Scientist: The binder covers a helical surface, mixing charged side chains with leucines, on an addiction module component from Planctomycetaceae.

The target is: MSPETMSELNIQLTRKQQEMLLRGLRYVRSSIALDAQNWSEQLEEERHQKYSEIAELESLLNGAKIVEAAAI

The starting antibody Fv is: VH: QVQLQESGPGLVKPSETLSLTCTVSGGSMKYYFWSWIRQPPGKGLEWIGYIGYSGRTFYNPSLKSRVTISVDTAKNQFSLNLNSVTAADTAVYYCARETTYSWDGRGPEEGLDVWGQGTPVTVSS VL: DIVMTQSPLSLPVTPGEPASMSCRSSQSLLSAFGYTKLDWYLQKPGQSPQLLIYLASNRASGVSDRFSGSGSGTNFTLKISRVEAEDVGVYYCMQRFQALRTFGPGTKVDIK

Predicted structure:
């Protein structure tokens, strides 16, 4: 084991992969809104947490490094 | 009403660490991004970074090697540390709340909707 | 990085008349969720910035309906239908499309 453990993932995406991930994220967000469960303070907090995490991930994906420069 | 107030020393010596704290009153820190922005004298706004609800930070690349933003939820506070300061770090420092999602899930994100009053920091020998 | 530019940098205005200013981004700010991630902030003399317009066209709570935002893609406009003395200050656009937020350089509005 190295003396340090890295916890972040660094990846490169094509434009199409970025678009597919963002489209998938839209469906994930929509599925949270359609979840048919009894209301409670705990469930509402979990929903708000998920929406905040989705917003954060969207912003990261929008800034992802794009390598689909077919002019290799 | 949510209010933000910056605190910390107004004078910092070159090469030392600038440390500021933002106290959040009148509301929860959950579900928001908590940001630091600075403004050098007579100049525009420069975004420094944020800490999100997940605890993940994101920093302006120009400052990333020197910046740490942290949160203390027990005290309802978040903080800025900027290492190895120079005269170029002289500015008014603002903390701000970013609404990343409507509280009730029904409305659009409103951006940097609450700002502190700002605290001037001078870096001088 | 998304570069934000604003024009004009200085905008002298006459009270009672309309005013208009522009913001441009180096790439589209339209999110996958259909929102344009551009805000407008006003910094009045001696004050902290305050949110005026969010998501390109929505007025923040308490903002006069004299202010309107428009635009999409990379070109954005803020209009004041009838300028008042309290509108003096510096107007900044900011993008939050990416995690790295960036501000424009500001348009300074002053009475002629």
């Amino acid at each position: 084991m190295s003396p340090e453990t890295m916890s972040e993932l660094n990846i490169q995406l094509t434009r199409k992969q970025q678009e597919m991930l963002l489209r998938g994220l839209r469906y994930v967000r929509s599925s949270i809104a359609l979840d048919a469960q009894n209301w409670s303070e705990q469930l509402e907090e979990e929903r708000h947490q998920k929406y905040s995490e989705i917003a954060e991930l969207e912003s990261l994906l929008n800034g992802a490094k794009i390598v689909e420069a077919a002019a290799i | 009403q949510v209010q933000l107030q910056e605190s910390g020393p107004g004078l910092v010596k070159p090469s030392e660490t600038l440390s500021l704290t933002c106290t959040v009153s009148g509301g929860s820190m959950k579900y928001y991004f908590w940001s630091w922005i600075r403004q050098p004298p007579g100049k525009g706004l420069e975004w420094i970074g944020y800490i999100g609800y997940s605890g993940r930070t994101f920093y302006n690349p120009s400052l990333k090697s020197r910046v740490t933003i942290s949160v203390d939820t027990a005290k309802n506070q978040f903080s800025l540390n900027l290492n190895s300061v120079t005269a170029a770090d002289t500015a008014v420092y603002y903390c701000a709340r970013e609404t990343t999602y409507s509280w009730d899930g029904r409305g659009p994100e409103e951006g940097l909707d609450v700002w502190g009053q700002g605290t001037p920091v001078t870096v001088s020998s | 990085d998304i570069v934000m530019t604003q024009s004009p940098l200085s905008l002298p205005v006459t009270p009672g008349e309309p005013a208009s200013m522009s913001c441009r981004s180096s790439q589209s700010l339209l999110s996958a969720f259909g929102y344009t991630k551009l805000d407008w902030y006003l910094q009045k003399p001696g004050q902290s910035p305050q949110l005026l317009i969010y998501l390109a066209s929505n007025r923040a709570s308490g903002v006069s309906d004299r202010f309107s935002g428009s635009g999409s893609g990379t070109n954005f406009t803020l209009k004041i239908s009838r300028v008042e003395a309290e509108d003096v200050g510096v107007y900044y656009c900011m993008q939050r499309f990416q995690a790295l937020r960036t501000f424009g350089p500001g348009t300074k509005v002053d009475i002629k």

Colleague: All structures and outcomes here are computed rather than measured. Numbering is sequential along each chain. Binder residues are marked heavy or light; the rest are the target's.

Scientist: Take heavy Tyr31→Arg + heavy Gly52→Val. The CDR-H1 tyrosine rests against Glu45, His48 and Gln49, hydrogen-bonding to Glu45's backbone; the CDR-H2 glycine has no stable contact. Is predicted binding better, worse or the same?

Colleague: Better, so this becomes the baseline. Arginine hydrogen-bonds to His48 and takes over the Glu45 salt bridge from heavy Lys30, while valine grazes Glu56. A long cation plausibly suits this acidic spot, though either mutation could be responsible.

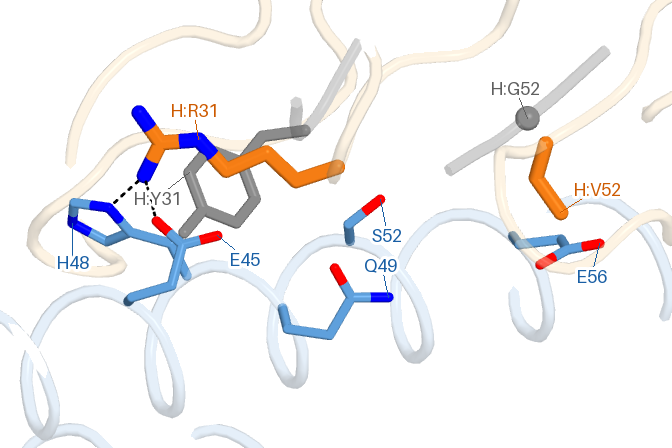
Heavy Tyr31→Arg + heavy Gly52→Val near Glu45, His48 and Glu56, with old side chains gray, new ones orange and target residues blue. Each close-up shows one of several predicted models, with close polar atoms joined by dashes; some don't hold up in repeat predictions, and the text doesn't count them.

Scientist: In CDR-L1, light Ala32 brushes Leu22, Arg26 and Glu58, while light Gly34 lacks a partner. Which way does light Ala32→Val + light Gly34→Asp push predicted binding?

Colleague: Upward, and both carry forward. Valine nestles against all three and gains a backbone hydrogen bond to Glu58, although light Ser31 loses its bond there. Aspartate stays unengaged, so fuller packing is the likelier explanation.

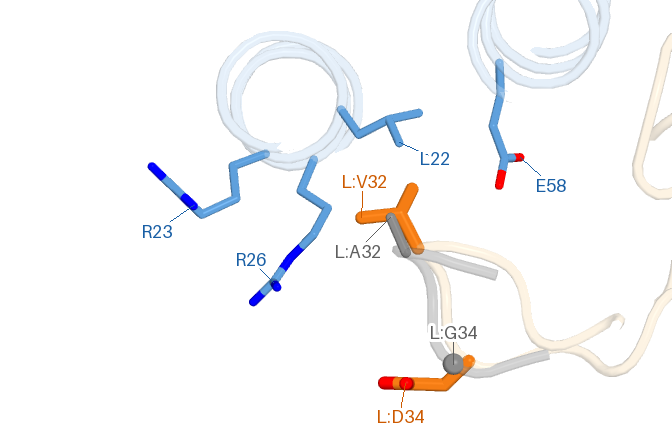
Light Ala32→Val + light Gly34→Asp near Leu22, Arg26 and Glu58.

Scientist: Heavy Gly55 has no lasting contact, and heavy Gly105 bonds to Arg29 through its backbone. With heavy Gly55→Leu + heavy Gly105→Leu, is modelled binding tighter or looser?

Colleague: Neither, so the baseline stays. Heavy Leu55 only skims Met6, and the Arg29 bond disappears. The added bulk apparently finds little to bury.

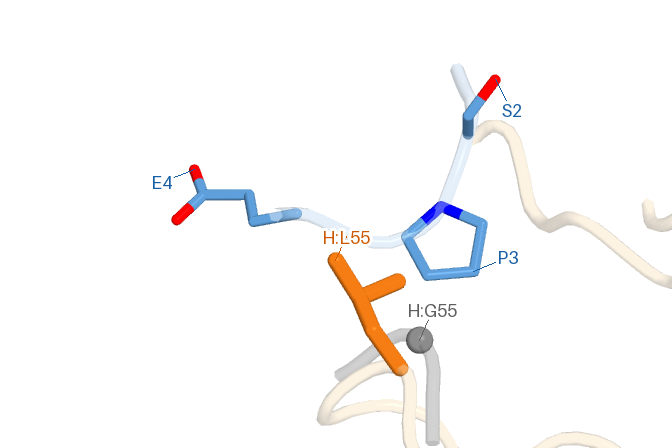
Heavy Gly55→Leu near Ser2, Pro3 and Glu4.

Scientist: Heavy Trp103 touches Glu44, while light Phe33 sits among Leu25, Arg26, Arg29, Ile54 and Glu58. Does heavy Trp103→Asn + light Phe33→Trp help or hurt?

Colleague: It hurts predicted binding. Asparagine makes a backbone hydrogen bond to His48. The new tryptophan keeps phenylalanine's partners, but light Val32 loses Glu58 and its packing against Arg26, suggesting that the bigger ring crowds its neighbor.

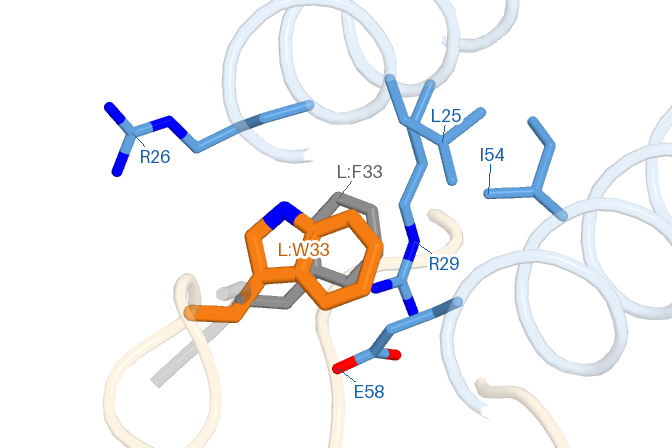
Light Phe33→Trp among Leu25, Arg26, Arg29, Ile54 and Glu58.

Scientist: Heavy Arg31 holds Glu45 and His48; heavy Tyr50 hydrogen-bonds to Glu56. True or false: heavy Arg31→Lys + heavy Tyr50→Lys costs binding.

Colleague: True, a loss is predicted. The lysines form salt bridges with Glu44 and Glu56 respectively, but the His48 hydrogen bond goes. Charge alone may not replace arginine's branched hydrogen-bonding tip or tyrosine's ring.

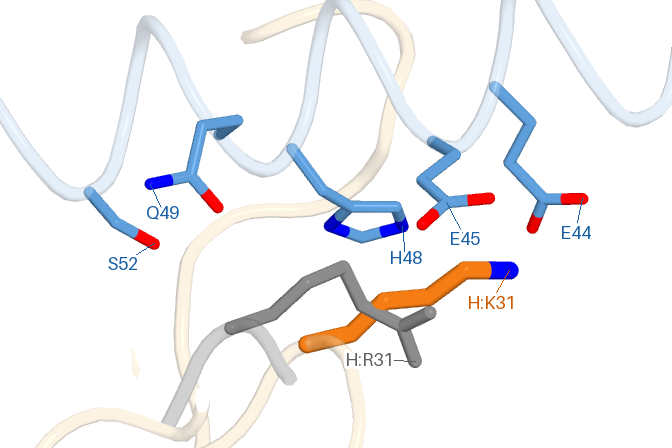
Heavy Arg31→Lys near Glu44, Glu45 and His48.

Scientist: Light Tyr35 grazes Arg29. Light Ala99, in CDR-L3, lies against Ser59 and Leu60, bonding backbone to backbone with Ser59. Evaluate light Tyr35→Ser + light Ala99→Gly: better binder, worse or equivalent?

Colleague: A far worse binder, as computed. Serine has no stable contact, and glycine keeps the bond but loses the packing. Removing alanine's methyl may leave a gap and loosen the loop.

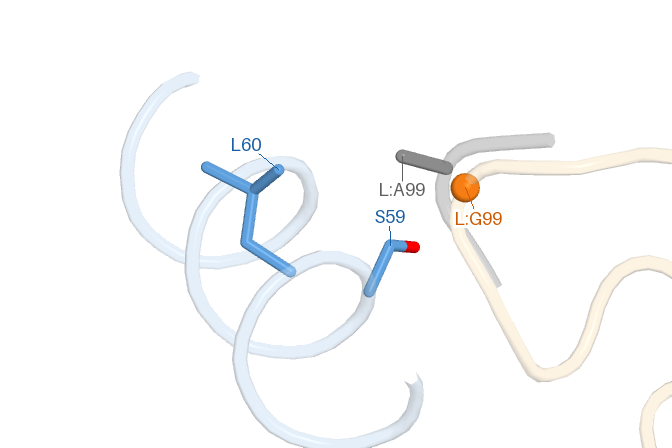
Light Ala99→Gly beside Ser59 and Leu60.

Scientist: Heavy Thr100, in CDR-H3, hydrogen-bonds to Ser52, and light Phe97 meets Asn62 through packing and a backbone bond. Is heavy Thr100→Ser + light Phe97→Trp better than the baseline, worse or the same?

Colleague: Worse, by prediction. Tryptophan preserves the Asn62 contacts without adding any, while serine leaves Ser52 and just brushes Ala55. Giving up Ser52 may be the cost.

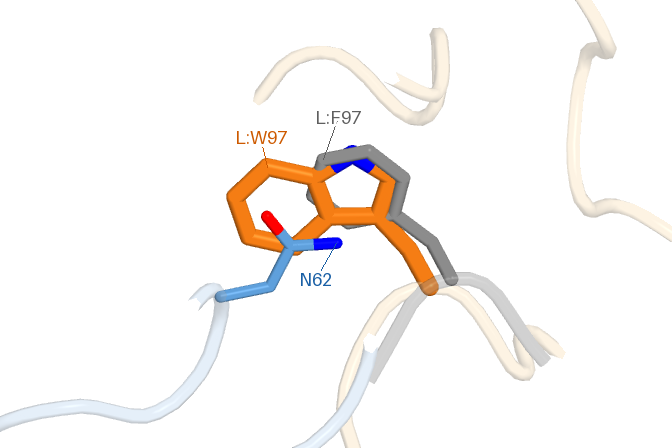
Light Phe97→Trp beside Asn62.

Scientist: The next trial is heavy Thr100→Pro + light Ala56→Val. The threonine again starts bonded to Ser52; the CDR-L2 alanine has no target partner. Which way does binding move?

Colleague: Upward in the prediction, giving a new baseline. Proline presses against Ser52 and heavy Arg31 gains a backbone bond to Gln49, though heavy Tyr50 loosens from Glu56. Valine remains unengaged. Proline may stiffen the loop while preserving contact, but its effect isn't isolated.

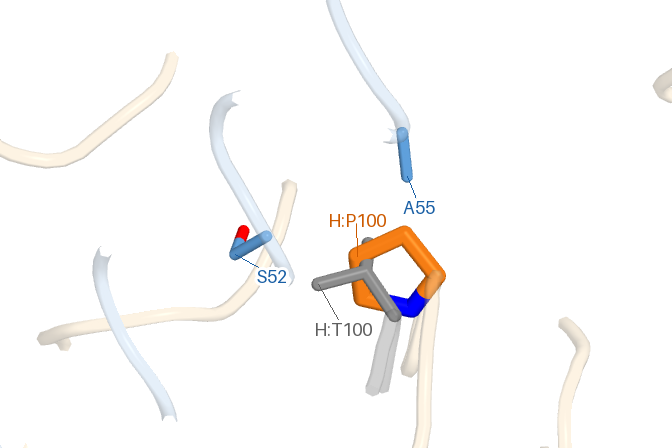
Heavy Thr100→Pro near Ser52 and Ala55.

Scientist: Heavy Ser102 lacks a stable contact, and light Arg96 skims Ser59. Does the heavy Ser102→Phe + light Arg96→His variant bind more tightly or more loosely?

Colleague: Neither; it is expected to bind about as well, and isn't kept. Phenylalanine adds a backbone bond to Arg29, histidine sits clear, and light Ala99 loses Leu60. These changes may cancel.

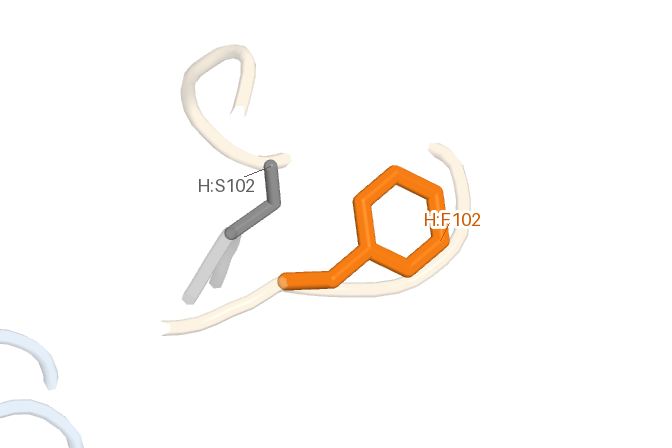
Heavy Ser102→Phe, with no target residue close enough to draw.

Scientist: Does heavy Ser102→Glu + light Phe33→Leu help or hurt? It replaces that same free serine and the ring reaching from Leu25 to Glu58.

Colleague: It hurts predicted binding badly. Glutamate finds no partner, and leucine keeps only Arg26 and Glu58. Leucine seems too small to span a site where tryptophan may be too large.

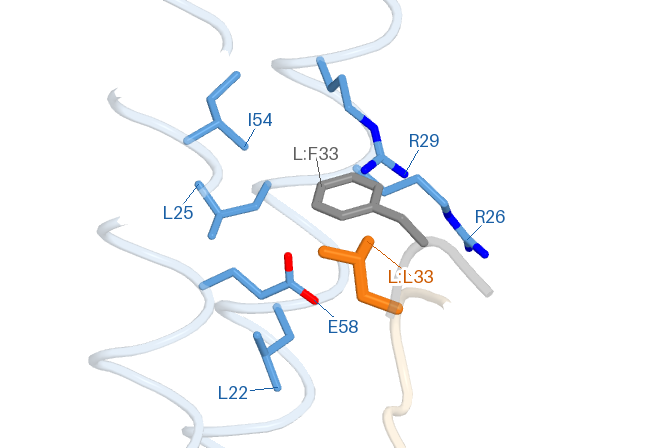
Light Phe33→Leu with Leu25, Arg26, Arg29, Ile54 and Glu58.

Scientist: Heavy Phe33 leans on Glu56, and light Ser31 just reaches Glu58. True or false: heavy Phe33→Tyr + light Ser31→Pro sacrifices binding.

Colleague: True, and the predicted loss is large. Tyrosine hydrogen-bonds to the backbone at Ser52 and Glu56, but heavy Arg31 loses its backbone bonds to Gln49 and Ser52. Proline makes no lasting contact and might distort CDR-L1.

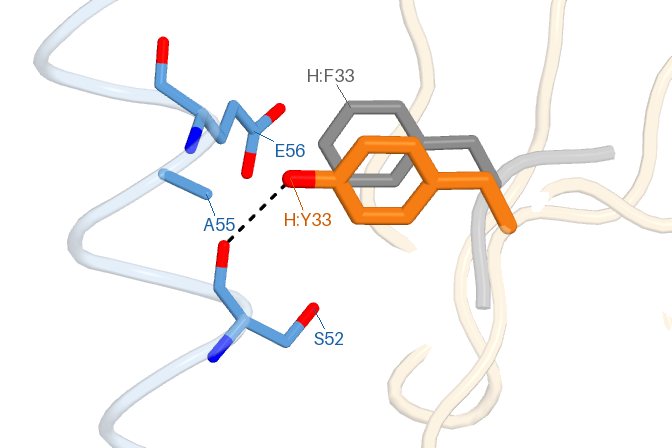
Heavy Phe33→Tyr near Ser52, Ala55 and Glu56.

Scientist: Heavy Lys30 now grazes Glu45 and Gln49, while light Ala99 still holds Ser59 and Leu60. How does heavy Lys30→His + light Ala99→Asn rate: better, worse or equivalent?

Colleague: Far worse, as modelled. Histidine hydrogen-bonds to Glu45, but asparagine loses both Leu60 and the Ser59 backbone bond. It probably fits this close approach poorly.

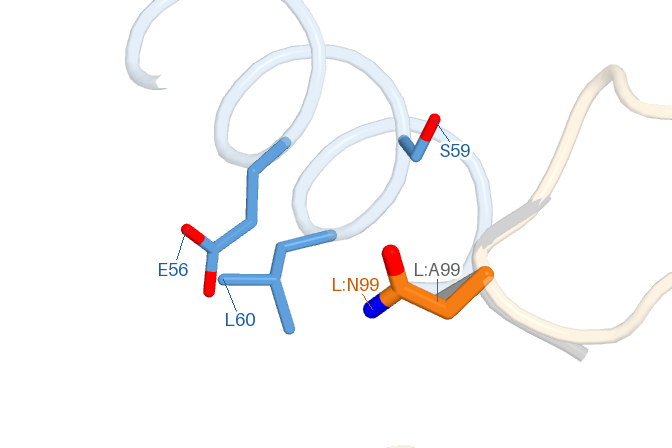
Light Ala99→Asn near Glu56, Ser59 and Leu60.

Scientist: Heavy Phe33→Asn + light Ala99→Gln replaces the ring on Glu56 and the alanine on Ser59 and Leu60. Better, worse or the same?

Colleague: Predicted binding is worse. Glutamine retains alanine's contacts, but asparagine lets go of Glu56, and heavy Arg31 and heavy Pro100 both lose Ser52. That points tentatively to the missing ring.

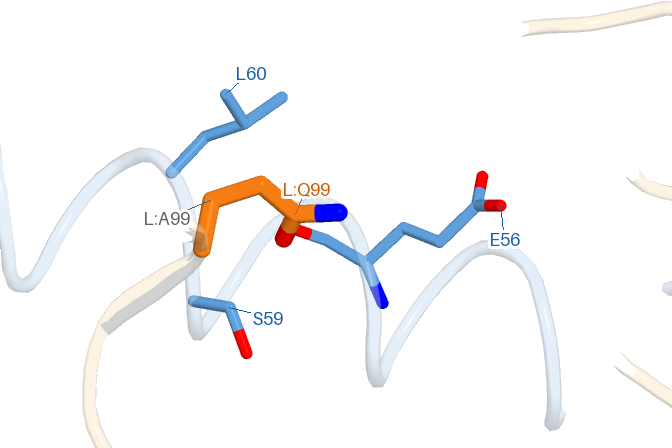
Light Ala99→Gln near Glu56, Ser59 and Leu60.

Scientist: Heavy Tyr50 now brushes Glu56 and Ser59, and heavy Trp103 covers Arg47, His48 and Tyr51. Where does heavy Tyr50→Arg + heavy Trp103→His push binding?

Colleague: Nowhere much in the prediction, so the baseline stands. Arginine forms a salt bridge with Glu56; histidine hydrogen-bonds to His48 and keeps Tyr51. Polar gains may offset the reduced packing.

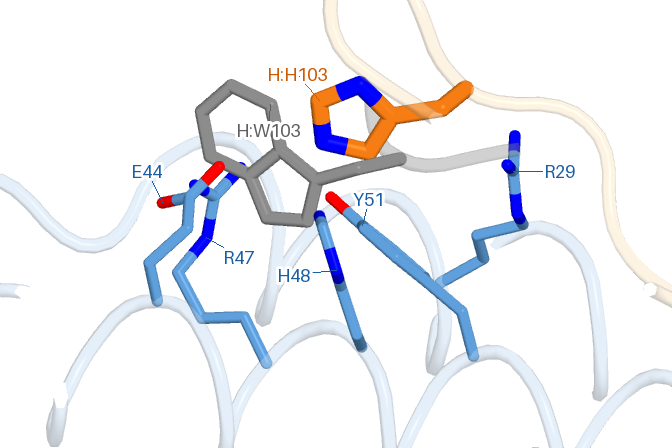
Heavy Trp103→His near Arg47, His48 and Tyr51.

Scientist: Heavy Phe33 rests on Glu56, and light Val32 against Leu22, Arg26 and Glu58. Is binding tighter or looser with heavy Phe33→Pro + light Val32→Ser?

Colleague: Much looser, as computed. Proline loses Glu56. Serine keeps valine's backbone bonds and adds a hydrogen bond to Glu58, but the packing goes. That bond apparently cannot repay the nonpolar contact lost at both positions.

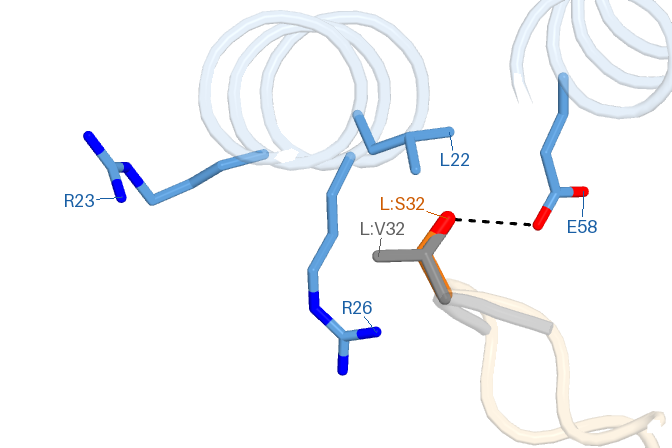
Light Val32→Ser near Leu22, Arg26 and Glu58.

Scientist: Which design is best overall?

Colleague: The one carrying heavy Tyr31→Arg + heavy Gly52→Val + heavy Thr100→Pro + light Ala32→Val + light Gly34→Asp + light Ala56→Val. It is predicted to bind far better than the start, with a confidently modelled interface.

Its sequence is: VH: QVQLQESGPGLVKPSETLSLTCTVSGGSMKRYFWSWIRQPPGKGLEWIGYIVYSGRTFYNPSLKSRVTISVDTAKNQFSLNLNSVTAADTAVYYCARETPYSWDGRGPEEGLDVWGQGTPVTVSS VL: DIVMTQSPLSLPVTPGEPASMSCRSSQSLLSVFDYTKLDWYLQKPGQSPQLLIYLVSNRASGVSDRFSGSGSGTNFTLKISRVEAEDVGVYYCMQRFQALRTFGPGTKVDIK

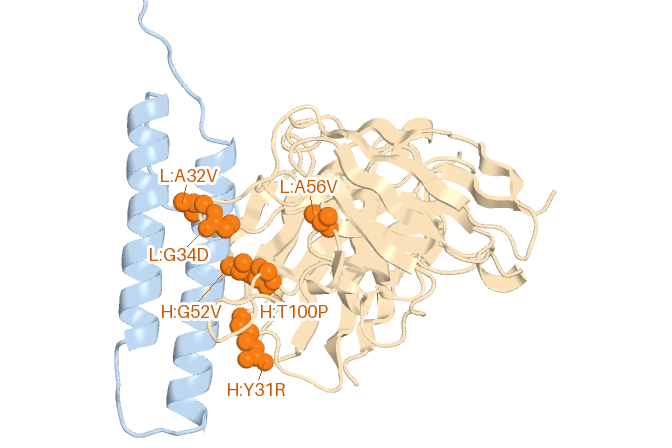
The final complex, with the target pale blue, the binder pale orange and the mutated side chains as orange spheres.

Scientist: What does this target want from a binder?

Colleague: Mutations come in pairs here, so individual preferences are inferences. The predictions favor arginine at heavy 31 for Glu45 and His48, phenylalanine at heavy 33 against Glu56, and proline at heavy 100 against Ser52. Aromatics at heavy 101 and heavy 103 cover Tyr51.

They also favor valine at light 32 and phenylalanine at light 33, packed around Arg26 and Glu58, and alanine at light 99 against Ser59 and Leu60. Light Phe97 and light Gln98 hold Asn62.

They disfavor resizing light Phe33, replacing heavy Phe33, putting glycine or asparagine at light 99, and trading light Val32's snug nonpolar fit for another hydrogen bond.